Tuning a minibinder against an RNA 2',3'-cyclic phosphodiesterase

The binder covers a surface of strands and loops where aromatic side chains lie among lysines and arginines. This surface belongs to the RNA 2',3'-cyclic phosphodiesterase of Dubosiella newyorkensis, and the 72-residue minibinder meets it with two helices.

Target sequence: MMRLFIALELPIAIQQTLANTQKQLQNKGVQGRLIPQNQLHCTLAFIGETNQAKQIQTILETTPTPKETLCLTTLGHFKNLIYQNLEVPVTFCEYVNTLKTKLAQQGIKTDPKPFKPHITLIRNANTTHITLPTPKLCFQNYTIVLYQSQFTKKGVEYHALWKASK

Starting binder sequence: SSELSKVALQEYADLFEEFDFPVAMAAEPGMPPEEAAETARASREWVKEQVRLYFARELPGERGEREAFLAQ

Structure prediction before any mutation:
Amino acid sequence: MMRLFIALELPIAIQQTLANTQKQLQNKGVQGRLIPQNQLHCTLAFIGETNQAKQIQTILETTPTPKETLCLTTLGHFKNLIYQNLEVPVTFCEYVNTLKTKLAQQGIKTDPKPFKPHITLIRNANTTHITLPTPKLCFQNYTIVLYQSQFTKKGVEYHALWKASK
Amino acid sequence: SSELSKVALQEYADLFEEFDFPVAMAAEPGMPPEEAAETARASREWVKEQVRLYFARELPGERGEREAFLAQ
């Protein structure tokens, strides 16, 4: 069994922008667990423990990937989570729903939460009363990836099992 | 080992937080409160099942910390 999730891999420039946002939050006094720059992502579907990696890859290969413009917008918080909002067009939401429907048709359960596109920046934040202007930033050069999540004694590692062709 | 268990349970605690966030947001635009509450219950049970599967596979001897997590 492997612990799997489907996510957006962000372009390096977007990763750098988000790392700068994390640094600016720290400079304003936010403390917490920063997500490492190379692990910043937007989850599309969390699958969890499964033995059906091949079936998942087939669904990804046979479902046309969207070529939509996505935008970083505002920061948000929920409990002690600080996150970057990601604006996606309705056709991108339809793609995510199509993936989840095809997965369910193969008996592959995903997390039941609604799709709320975001990128987690800081966990266990000591404060959420921070004002930081974040200009809208749009991009198209993302990748759809099937990740394996592995727990190690040093932390979590992500390994790409499949990436969409550009 | 106990270090691997701590890493795993931290990541599943993080999942609890992430799963509460979208449900809270979904309730705002018109999801009935009862439907939002059921989605939250289903999400928490889904995470607990992931914990059971992982520990059964990788850490079958790690009972105390797993049971504390599953009890919440």

Nothing here is measured: the structures are predictions, and the effect of each replacement is inferred from the computed interface.

What happens when Y12F removes a hydroxyl from the binder's first helix? Predicted affinity falls, and the starting design stands. Both rings rest against target F151, but only tyrosine reaches target R3. Binder Q50 and Y54 also lose touch with target G48 and E49, respectively, so the hydroxyl may help seat this region.

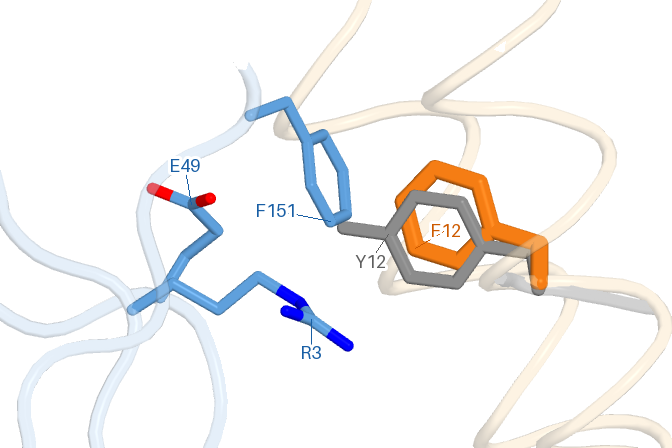
Y12F beside target R3, E49 and F151, with the old side chain gray, the new one orange and target residues blue. Each close-up shows one of several predicted models, with close polar atoms joined by dashes; only those that persist from model to model count as bonds in the text.

How does R57D fare in the second helix? It is expected to hurt binding. Arginine lies against target M1 and forms a salt bridge with target E49, whereas aspartate finds no lasting partner. A negative charge near that glutamate is plausibly unwelcome.

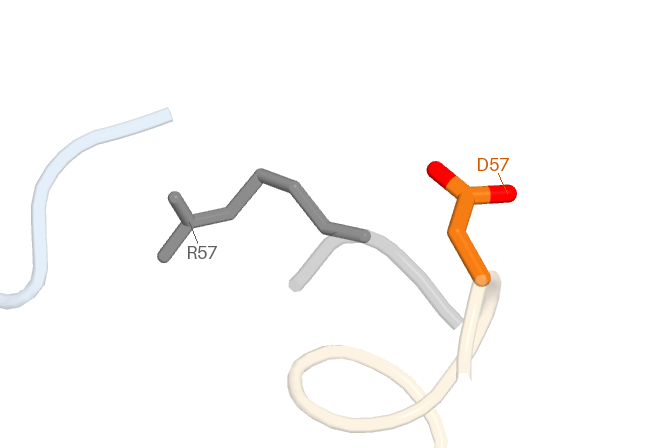
R57D, with the old binder laid onto the new pose and no target residue close enough to draw.

Does D20L in the first helix make a difference? Predicted affinity is about the same. Leucine keeps the contact with target F78 but gives up the salt bridge to target K79, which therefore seems dispensable. Mutants that merely match the best design so far, like those that fall behind it, are not carried forward.

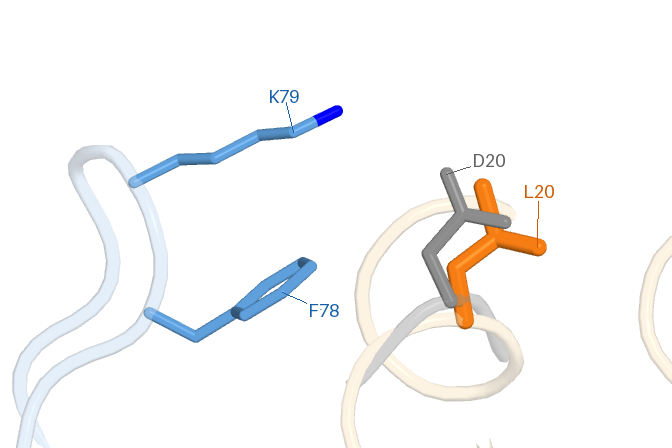
D20L with target F78 and K79.

What does P22W do further along that helix? It leaves predicted binding essentially unchanged. Proline meets target K113, P114 and K116, and tryptophan trades P114 for target F115 and H118. The larger ring reaches further without any apparent gain.

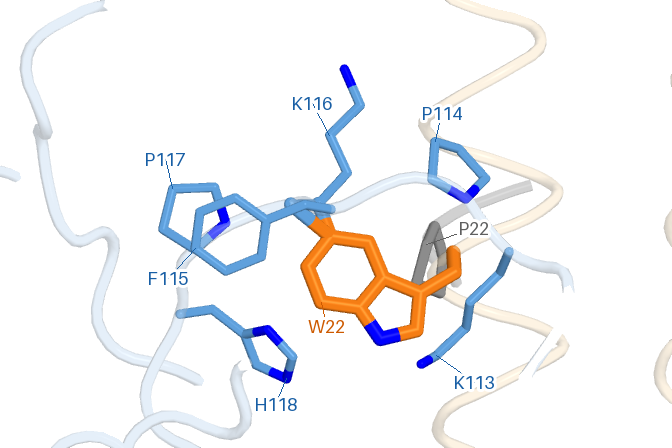
P22W with the target stretch from K113 to H118.

And S43G in the second helix? The calculation has no clear preference. Serine only grazes target P112 and K113, and glycine grazes P112, which binder F19 now also touches. This side chain appears to contribute little.

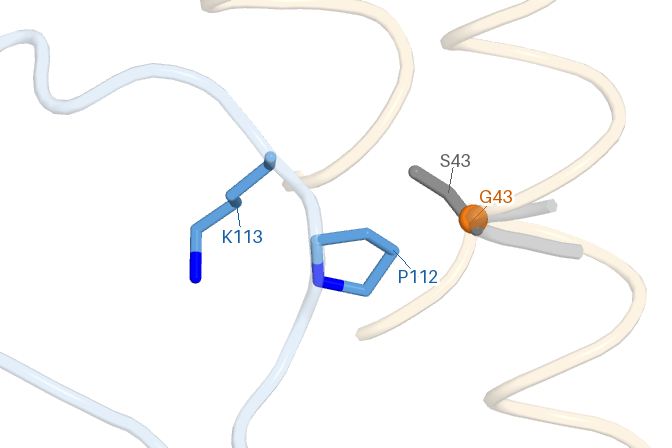
S43G near target P112 and K113.

How does R57I compare with the best design so far? Predicted affinity holds level. Isoleucine retains the contact with target M1 while losing the salt bridge to target E49. This suggests that the earlier aspartate suffers from its charge or from losing M1, more than from the missing bridge.

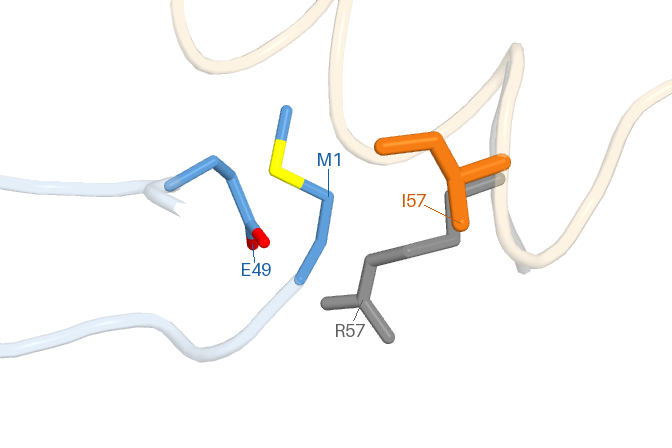
R57I with target M1 and E49.

What follows when Q50R and R57P enter the second helix together? Predicted affinity is far lower. Glutamine touches target G48 and hydrogen bonds to the backbone of target E49, while the new arginine bonds to the backbone of target I47. Proline loses the hold on target M1 and E49 and may distort the helix, but neither replacement is tested alone.

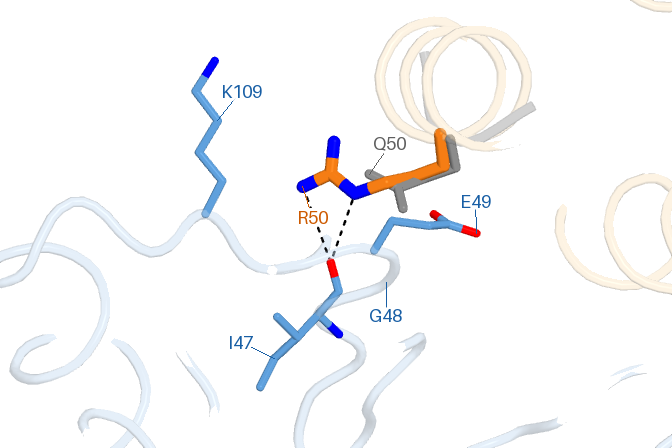
Q50R with target I47, G48, E49 and K109.

What about A8K with F19R in the first helix? The pair is predicted to impair binding severely. Originally, alanine sits against target F151 and phenylalanine against target D111 and K113. The mutant cannot be placed reliably, so its contacts are unknown. Long, positive side chains may fit poorly on this lysine-rich surface, though either could be responsible.

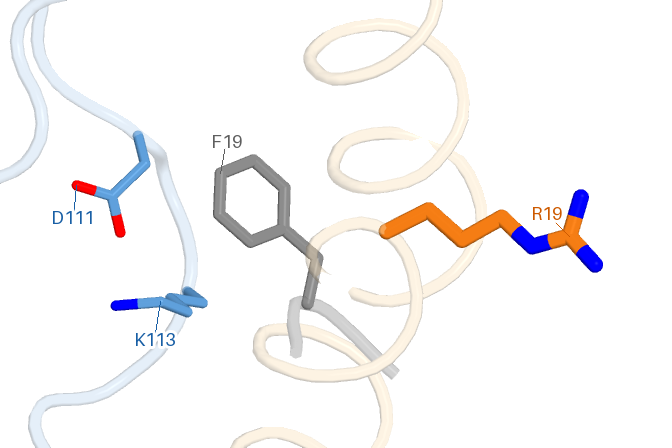
F19R laid onto the earlier design's pose, with target D111 and K113.

How does L4R affect the start of the first helix? Predicted affinity falls sharply. Leucine lies against target F151 and T152, whereas arginine leaves F151 and meets target T152 and K153. The likely cost is giving up a hydrophobic contact while bringing like charges together.

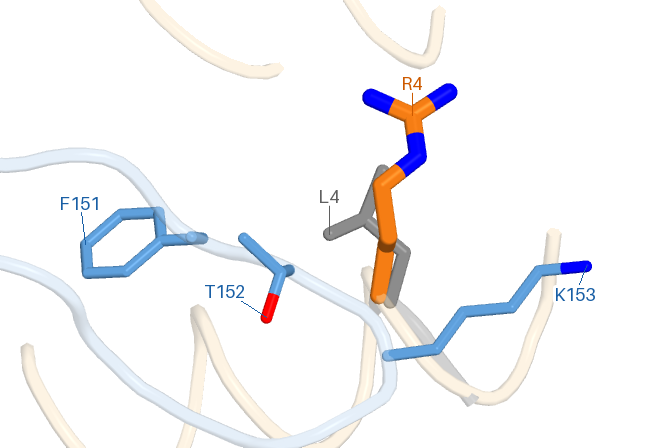
L4R with target F151, T152 and K153.

What does E18H do in the middle of that helix? It is strongly disfavored by the calculation. Glutamate hydrogen bonds to target H118 and T120 and forms a salt bridge with target R123. With histidine, no dependable binding arrangement emerges, probably because a mostly neutral ring cannot stand in for the carboxylate.

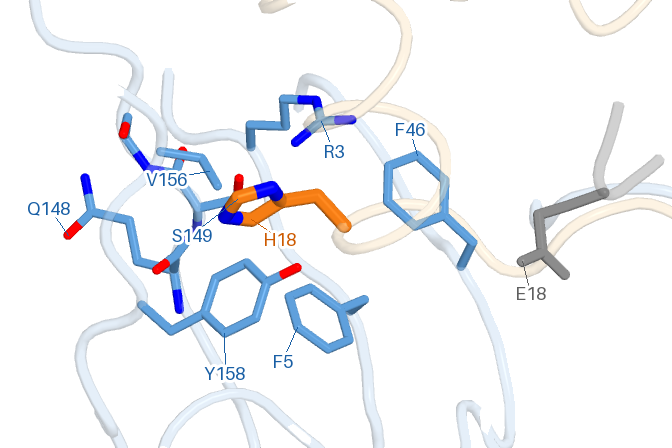
E18H laid onto the earlier design's pose, with target residues including R3, F5, F46 and V156.

What is the effect of P22S? Predicted affinity rises greatly, and this mutant becomes the best design so far. Of proline's partners, target K113, P114 and K116, serine keeps only K113, while binder T39 now reaches P114. The contacts alone do not explain the gain. A small residue free of proline's backbone constraint may let the helices settle better, which bulky tryptophan might not allow.

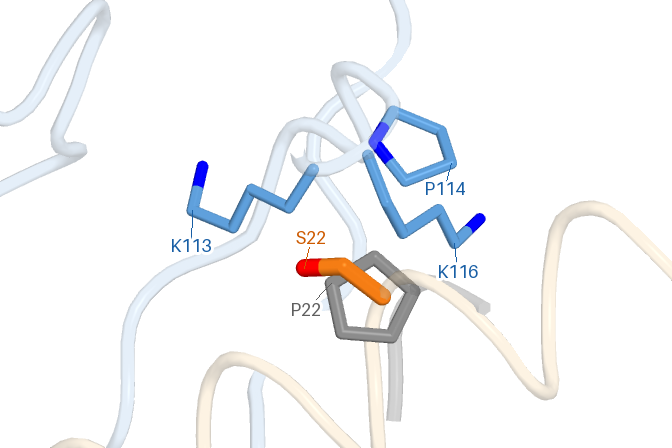
P22S with target K113, P114 and K116.

With S22 now in the binder, how do E17D and E18Y fare together? They are expected to hurt binding badly. Aspartate loses target L81 and merely brushes target F78 and K79. Tyrosine touches target H118 and hydrogen bonds to target K113, in place of the bonds to target H118 and T120. Neither keeps its salt bridge to target R123. Given E18H, the loss of binder E18 could be enough to explain this.

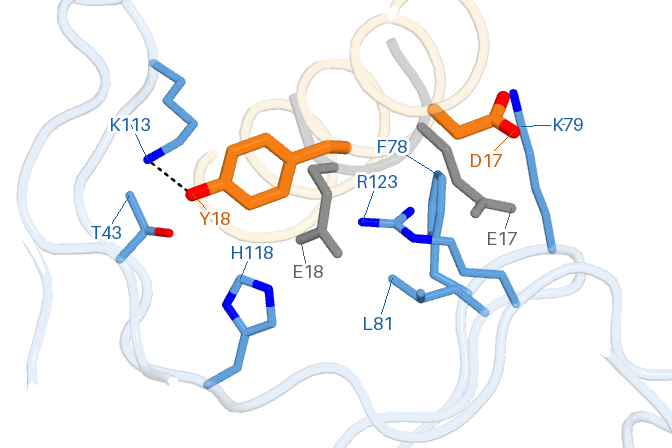
E17D and E18Y with target residues including F78, L81, K113, H118 and R123.

What comes of pairing F21L with Q50S? Predicted affinity hardly moves. Leucine preserves the contacts with target F78, Y83 and H118, though not L81 and K116, and serine drops the hydrogen bond to the backbone of target E49. Unless the effects cancel, neither the ring nor that bond seems essential.

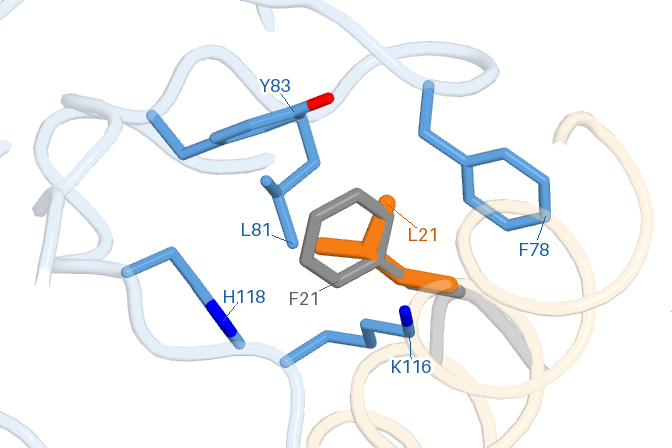
F21L with target F78, L81, Y83, K116 and H118.

Does V47I in the second helix change anything? The calculation rates it about equal. Neither valine nor isoleucine engages the target steadily, and a regained contact between binder Y54 and target E49 brings no evident benefit.

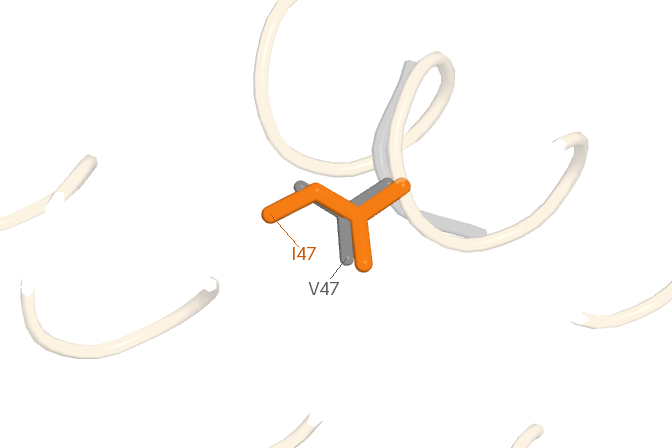
V47I, with no target residue close enough to draw.

And L53F in the same helix? Predicted binding stays much as it is. Leucine leans on target E49, while phenylalanine has no lasting partner, so this contact appears to matter little.

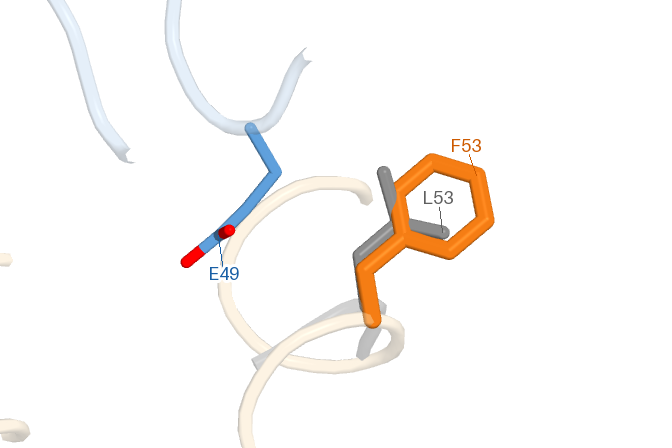
L53F with target E49.

How does M25I fare late in the first helix? It is expected neither to help nor to hurt. Both side chains rest against target K116, whose long hydrocarbon stem seems to accept either shape.

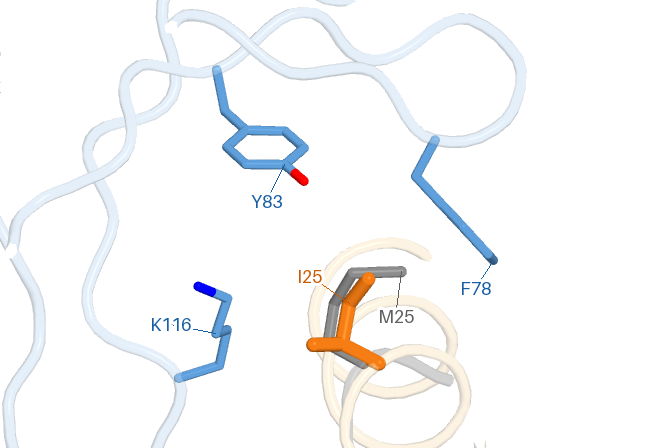
M25I with target F78, Y83 and K116.

What happens when A8I enlarges a side chain in the first helix? Predicted affinity is lower. Isoleucine still meets target F151, and binder E11 gains a salt bridge to target R3, but binder F19 and L53 part from target F46 and E49, respectively. The extra bulk may shift the binder, which would also fit the earlier mutant containing A8K.

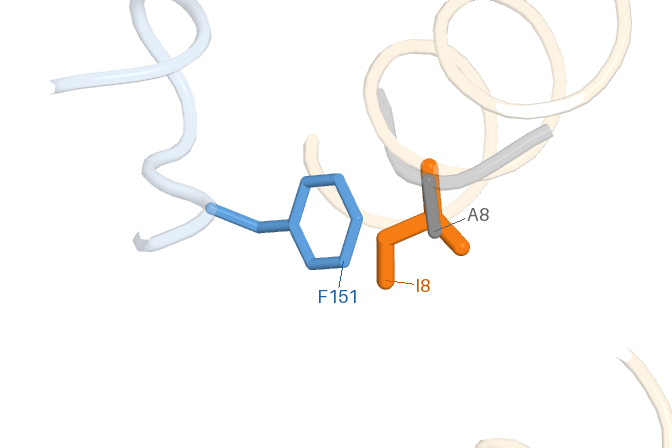
A8I with target F151.

What do V7T and F21T do together? Predicted affinity is roughly unchanged. Binder T7 keeps valine's contacts with target F151 and G155 and adds a hydrogen bond to the backbone of target T152. Binder T21 retains target F78, L81 and Y83 but loses K116 and H118. A gain may offset a loss, or both replacements may be neutral.

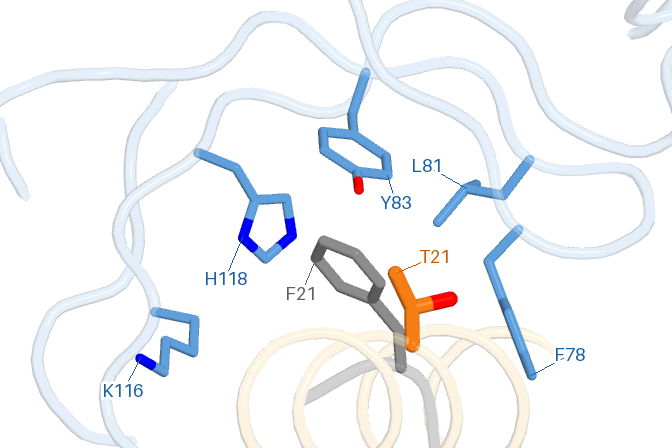
F21T with target F78, L81, Y83, K116 and H118.

How does S5V with P29E fare, at opposite ends of the first helix? The pair is predicted to improve binding, and both replacements are kept. Binder position 5 has no steady target contact before or after. Proline 29 has none either, but glutamate there forms a salt bridge with target K116. That bridge is a plausible explanation, although no mutant separates the two replacements.

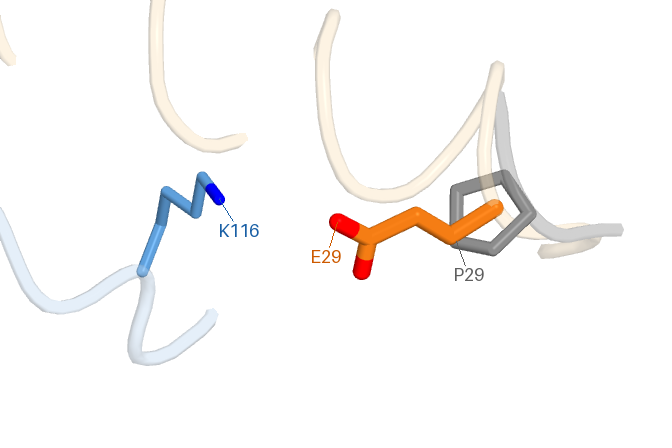
P29E with target K116.

The best design overall carries S5V, P22S and P29E, and its predicted affinity is far higher than that of the starting design.

Final binder sequence: SSELVKVALQEYADLFEEFDFSVAMAAEEGMPPEEAAETARASREWVKEQVRLYFARELPGERGEREAFLAQ

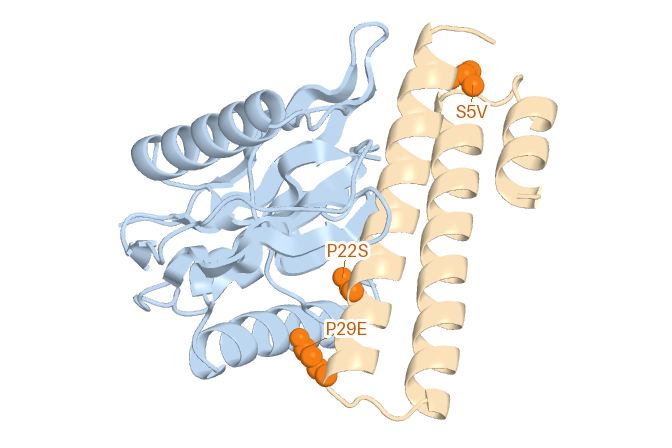
The final complex, with the target pale blue, the binder pale orange and the side chains changed by S5V, P22S and P29E as orange spheres.

For this target, the predictions favor glutamate at binder position 18, facing target H118, T120 and R123. Around target F151, they favor a hydrophobic leucine at binder position 4, a small alanine at 8 and tyrosine at 12. Beside the target loop from K113 to K116, they prefer serine at 22 and glutamate at 29, the latter assessed only together with V5. Binder D14 pairs with target R33 and R123, and binder W46 lies across target F46, I47 and T110 to P112, but neither is varied, so their importance rests on the modelled structure alone.

The calculation tolerates the replacements tried at binder positions 7, 20, 21, 25, 43, 47 and 53. It disfavors swapping binder E18 for a ring, arginine at 4, added bulk at 8, loss of the hydroxyl at 12 and aspartate at 57, as well as the pairs A8K with F19R and Q50R with R57P.